Designing a minibinder for an MqsA family antitoxin

The target is a type II toxin-antitoxin system MqsA family antitoxin from Methanothrix.

Target sequence: MSSVAHDCCCKIGKMREGRHDFMARIEDEIIVIKDVTVLICDTCGEIEYTLEVSREIDRIRKEFLAGRLRARPLAAKEVVFKPQRADSIA

Starting binder: SPITVRIPRYRPATEEVRFKDITILIHGTKKDKTLEVVIIKDGKANEPITFFNKKLKVRMELAGATFVVRVEADGDNWRVTIRQN

The predicted pose of the binder on its target:
Amino acid sequence: MSSVAHDCCCKIGKMREGRHDFMARIEDEIIVIKDVTVLICDTCGEIEYTLEVSREIDRIRKEFLAGRLRARPLAAKEVVFKPQRADSIA
Amino acid sequence: SPITVRIPRYRPATEEVRFKDITILIHGTKKDKTLEVVIIKDGKANEPITFFNKKLKVRMELAGATFVVRVEADGDNWRVTIRQN
């Protein structure tokens, strides 16, 4: 049994297969790729992608840029950060 | 110990890092804000890994060794960290 390839960089936990939603901004859109197979540390929660999965994510990005990606619309809201100062409240 | 490289995000750049028996090639482009990473060990090379997210960590096998490549946006730079486990 070899676990060297599955050791986490945290040196405590083990990387185990799991599922995770990948989210990225591509141009002016937010793209979510649901249920991506990933490696997750069972202790610190770090997420790693395999090379094969990273290539599939890049293929999806390229399809989106080419206008060929079919995706379900996602509702989102954007708020610009403008902290309220004490003197601006008055 | 990890190797850390900084490379510009907003202009084309190429870095080559040689350490022991590995060579790391890093190519950045400003047009798509992407970064490609290739690791070479024992005459073998991975196909380029493309990074375009602000933070991504990829684990791969090459030439009998495990590598973890982490790319983060850091201001006007990409910070690339490569660890051989």

All structures and outcomes here are computed, so even the most plausible effect on binding is a prediction that has not been measured.

1. What happens with F52->W, in a binder loop where phenylalanine rests against the target's F22, I26, I57 and R61? The mutation is predicted to be beneficial, and this variant becomes the incumbent. Tryptophan keeps those contacts and also reaches the target's A24, so its larger ring probably covers this mostly nonpolar patch more fully.

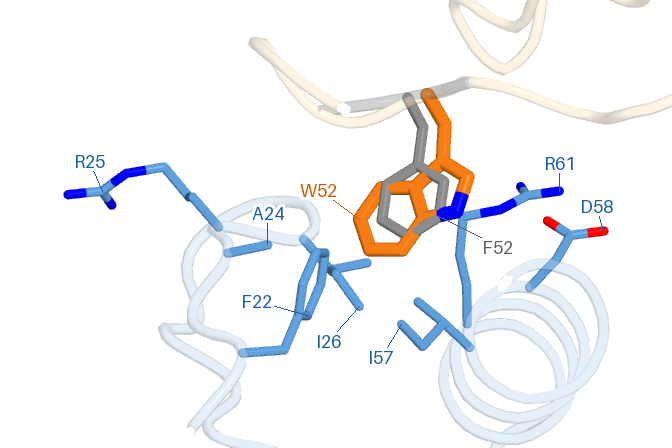
F52->W beside target F22, A24, I26, I57 and R61, with the old side chain gray, the new one orange and target residues blue. Only one of the repeated predictions is pictured each time, with dashes for its possible hydrogen bonds; the discussion ignores those that don't recur across predictions.

2. Next along the loop, the binder's N53 leans on the target's F22, so what does N53->A do? The modelled interaction gets stronger, and the mutation is carried forward. Alanine still touches F22, and a methyl group may suit that aromatic neighbour better than a polar amide.

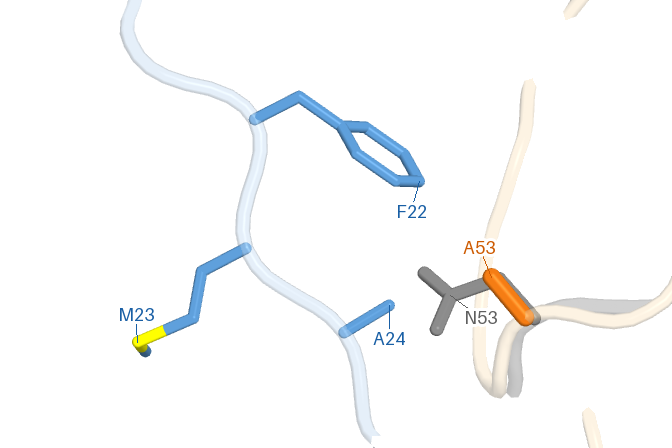
N53->A near target F22, M23 and A24.

3. How does L56->M fare, on a binder strand where leucine meets the target's F22 and Y49? It is predicted to be neutral, so leucine stays. Methionine holds both contacts and adds the target's S54, apparently serving as an equivalent hydrophobic filler.

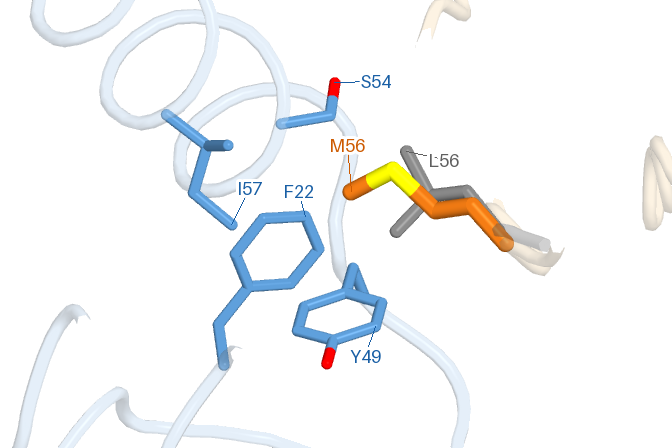
L56->M with target F22, Y49 and S54.

4. What about A53->Q, replacing the alanine that touches the target's F22? Predicted affinity is lower, and alanine is kept. Glutamine also touches F22, and the binder's W52 gains a hydrogen bond to the target's D58, but the binder's L56 loses F22. Both amides trail alanine here, which suggests that a small, nonpolar residue fits best.

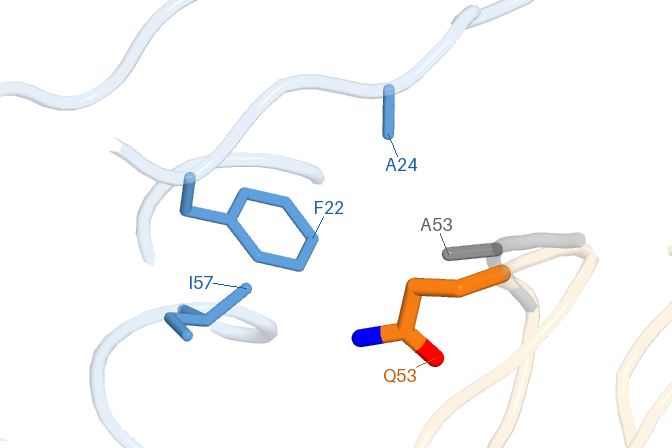
A53->Q near target F22, A24 and I57.

5. The binder's strand residue R59 forms a salt bridge with the target's E48, lies against H6 and hydrogen-bonds to the backbones of D7 and Y49. What follows from R59->H? The modelled interaction gets weaker. Histidine keeps the Y49 bond, adds hydrogen bonds to the target's H6 and L51 and touches L39. However, the salt bridge and D7 bond go, and the binder's V68 leaves the target's C9. Arginine's reach and charge are probably what is missed.

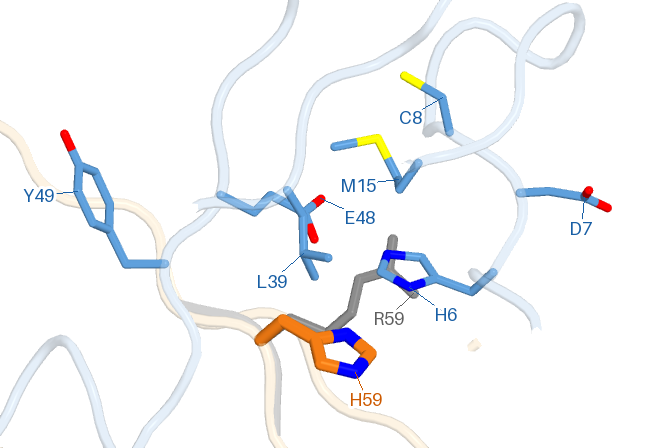
R59->H among target H6, D7, L39, E48 and Y49.

6. And R59->Y, replacing the same link to the target's D7 and E48? This is predicted to be strongly deleterious, so arginine remains. Tyrosine lies against the target's H6, L39 and E48 and bonds through its backbone to Y49 and L51, but loses the same interactions as histidine. It also lacks histidine's bond to H6, which may help explain the larger drop.

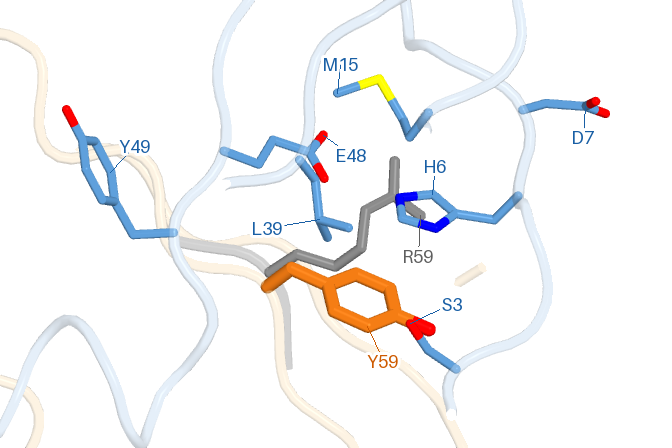
R59->Y among target H6, D7, L39, E48 and Y49.

7. What does R83->L do on another binder strand, where arginine touches the target's C9? Predicted affinity is essentially unchanged, and the incumbent stands. Leucine touches C9 too, so this contact does not seem to need a charge.

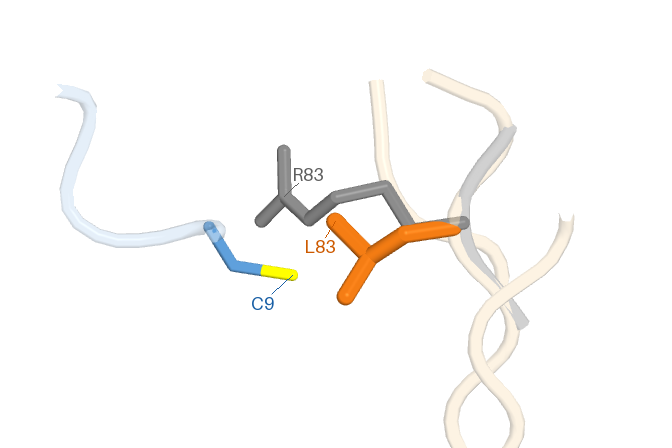
R83->L beside target C9.

8. How does the binder respond to L56->K, at the leucine lying against the target's F22 and Y49? The modelled interaction gets much weaker. Lysine finds no stable partner, and the binder's T50, R59 and V68 lose contacts with the target's D58, D7 and C9, respectively. New contacts, including a salt bridge from binder D32 to target R61, do not compensate. A charged tip is probably unwelcome beside these aromatic rings, and the interface shifts.

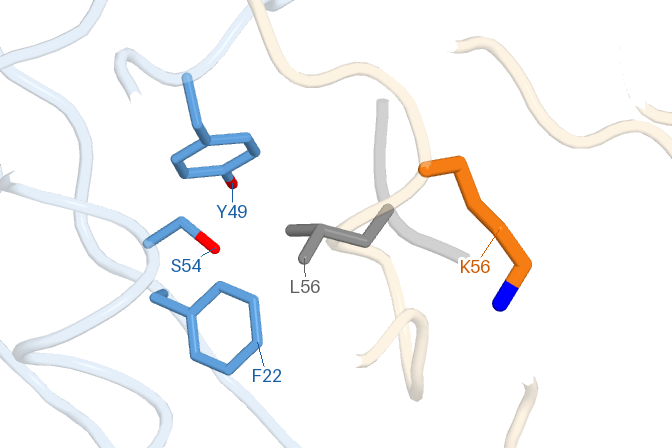
L56->K with target F22, Y49 and S54.

9. In a binder loop, E47 makes a salt bridge with the target's R55, so what comes of E47->D? The mutation is predicted to be neutral and is not kept. The shorter aspartate gives up the bridge for a backbone hydrogen bond to R55 while keeping a negative charge nearby. The bridge itself therefore looks dispensable.

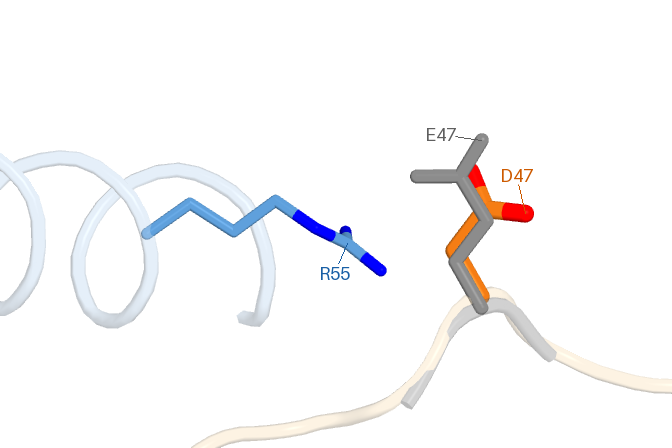
E47->D beside target R55.

10. What is the effect of W52->Q, where the binder's tryptophan spans the target's F22, A24, I26, I57 and R61? Predicted affinity is far lower. The variant cannot be placed reliably on the target, so there are no new contacts to interpret. The aromatic ring is likely an anchor that a slender, polar side chain cannot replace.

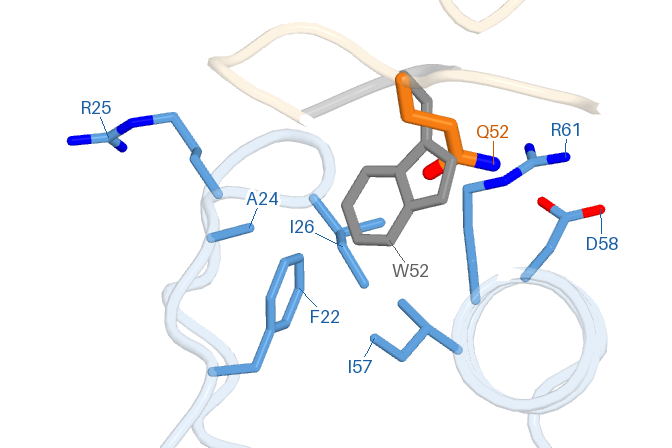
W52->Q laid onto the incumbent's pose, with target F22, A24, I26, I57 and R61.

11. What about E47->I, at the glutamate paired with the target's R55? It is predicted to be highly deleterious. Isoleucine merely rests against R55, and the binder's V58 loses the target's L51. Since aspartate manages without the salt bridge, the likelier problem is putting a branched hydrocarbon where an acidic, polar group suits the neighbouring arginine.

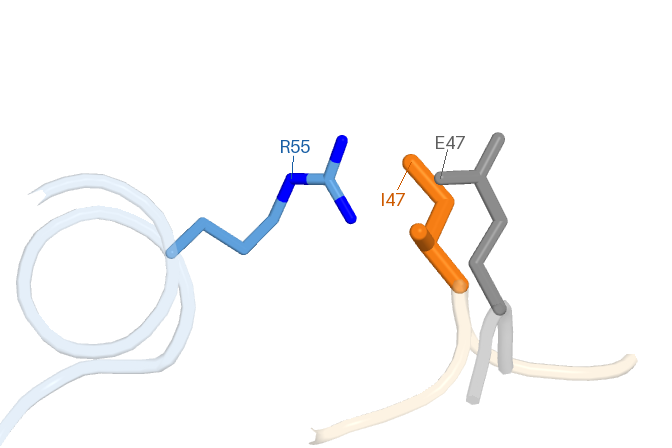
E47->I beside target R55.

12. The binder's T50 sits on a strand against the target's helical D58. Where does T50->N lead? The modelled interaction stays about as strong, and threonine is retained. Asparagine and the binder's W52 both gain hydrogen bonds to D58, but these may only replace bonds to water.

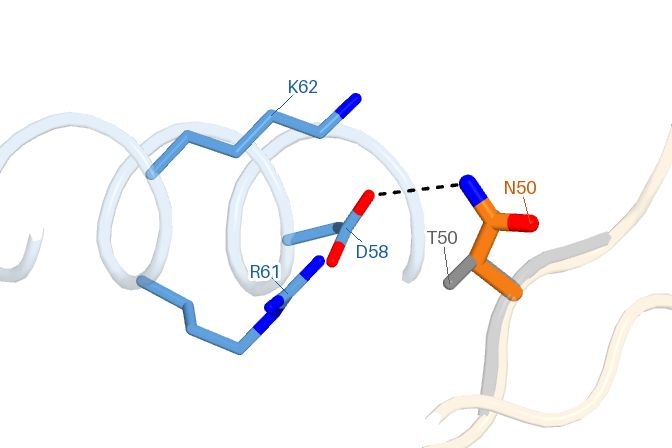
T50->N with target D58, R61 and K62.

13. And T50->R, at that same contact with the target's D58? This is predicted to be neutral, leaving the incumbent in place. Arginine forms a salt bridge with D58 but also approaches the target's positively charged R61 and K62, so attraction and repulsion may cancel.

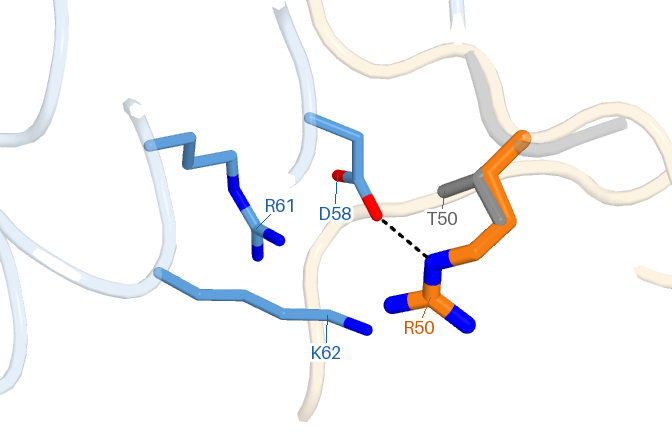
T50->R with target D58, R61 and K62.

14. What does N85->T do at the binder's C-terminus, which only brushes the target's D7 and C9? Predicted affinity hardly moves, and the mutation is dropped. Threonine just grazes C9, consistent with a peripheral position.

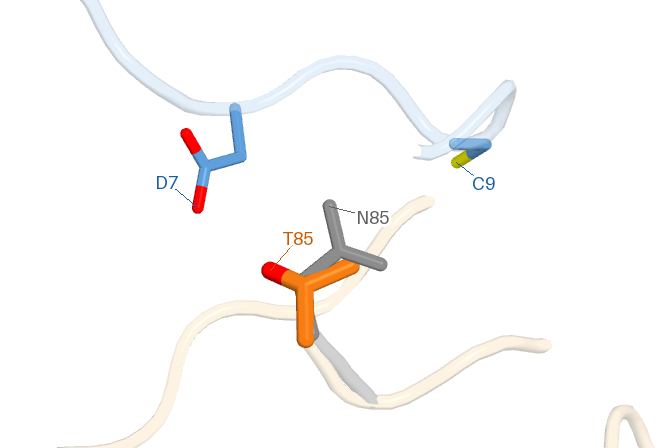
N85->T near target D7 and C9.

15. How about K55->F, at a binder strand residue in faint contact with the target's E46? The modelled interaction becomes far weaker. Phenylalanine only skims the target's M23 and Y49, and these contacts do not explain the drop. Losing a positive charge near E46, or disturbing the binder's own shape, could contribute.

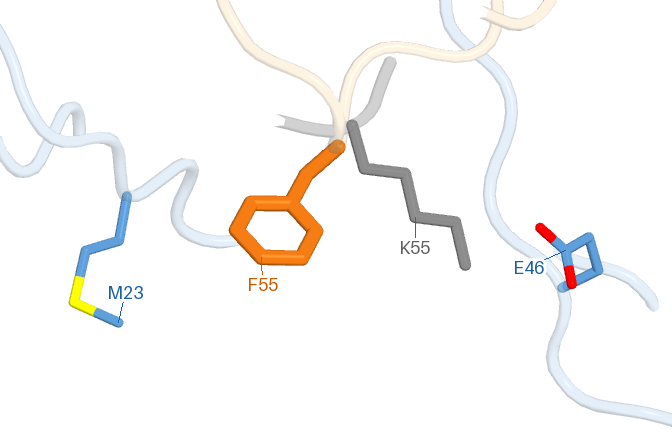
K55->F near target M23 and E46.

16. The binder's strand residue M60 lies against the target's L51, so what results from M60->I? It is predicted to be neutral, and methionine stays. Isoleucine preserves the contact, while the binder's V58 shifts from the target's L51 to Y49. Either hydrophobic side chain seems adequate.

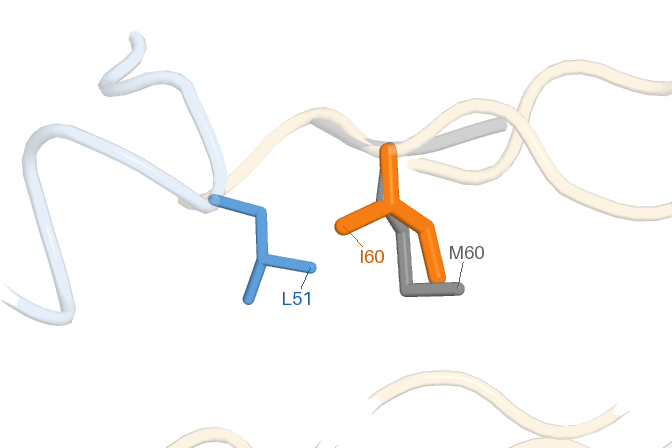
M60->I beside target L51.

17. What happens with L56->A, at the binder's contact with the target's F22 and Y49? Predicted affinity is much lower. Alanine scarcely reaches Y49. The binder's R59 gains a hydrogen bond to the target's H6 but loses its D7 bond and E48 salt bridge, and the binder's V68 parts from the target's C9. Taken with methionine and lysine, this suggests the position needs both bulk and nonpolar character.

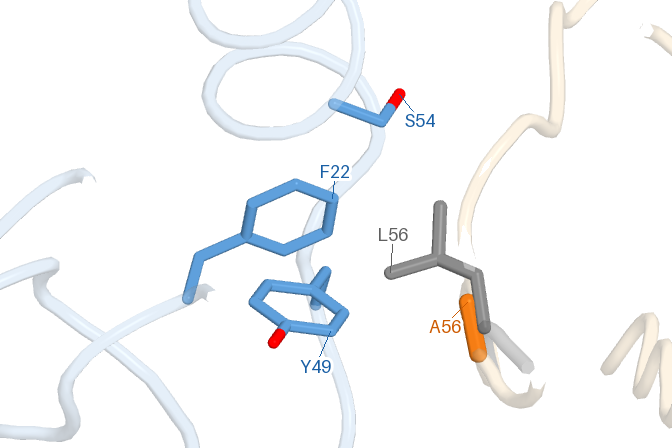
L56->A with target F22, Y49 and S54.

18. How does T50->I fare, where the binder's threonine rests on the target's D58? The mutation is predicted to be beneficial, and this variant becomes the incumbent. Isoleucine touches the same residue, so the contacts alone do not explain the gain. It keeps threonine's branching, which suits a strand, and its extra nonpolar surface may fit more snugly against the target's helix.

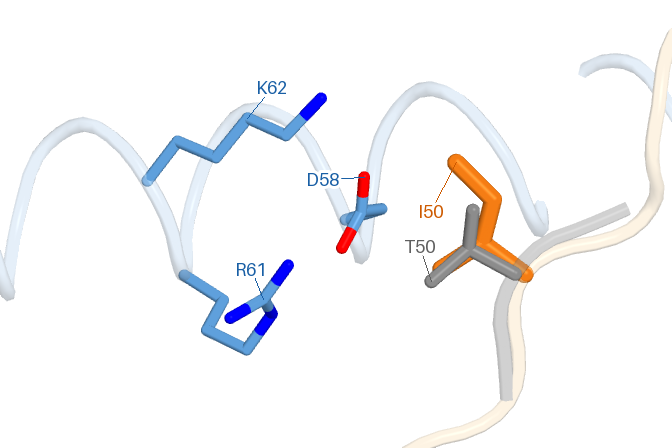
T50->I with target D58, R61 and K62.

The best design overall combines F52->W, N53->A and T50->I, and its predicted affinity is far higher than that of the starting binder, with a confidently modelled interface.

Final binder: SPITVRIPRYRPATEEVRFKDITILIHGTKKDKTLEVVIIKDGKANEPIIFWAKKLKVRMELAGATFVVRVEADGDNWRVTIRQN

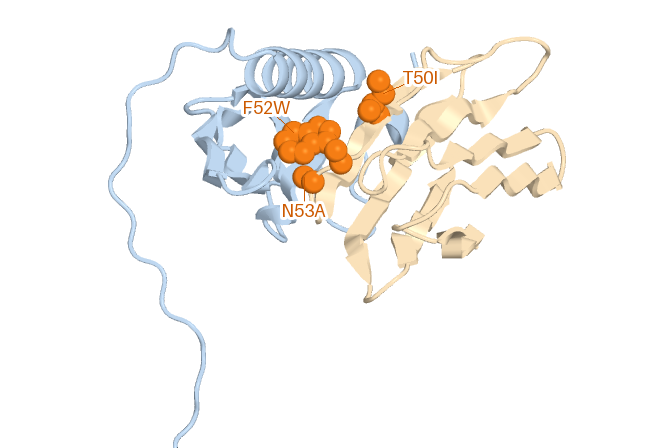
The final complex, with the target pale blue, the binder pale orange and the side chains that differ from the start as orange spheres.

What does this target want from a binder? The predictions favor a large aromatic at binder position 52, tryptophan being the best tried, over the target's F22, A24, I26, I57 and R61. Around it they favor a small alanine at 53, leucine or methionine at 56 against the target's F22 and Y49, and isoleucine at 50 against the target's D58.

The modelled interface also rests on strand pairing, with the backbones of binder K57 and R59 bonded to the target's Y49. Their side chains supply positive charge, K57 to the target's E46 and E48, and R59 to E48, although K57 was never varied. The predictions favor keeping arginine at 59, lysine at 55 and an acid at 47 near the target's R55. Binder positions 60, 83 and 85 each tolerate the one alternative tried.

The predictions argue against glutamine at binder position 52 or 53, a charged or very small residue at 56, histidine or tyrosine at 59, and the hydrophobic replacements tried at 47 and 55. An added hydrogen bond or salt bridge, as position 50 shows, need not raise predicted affinity.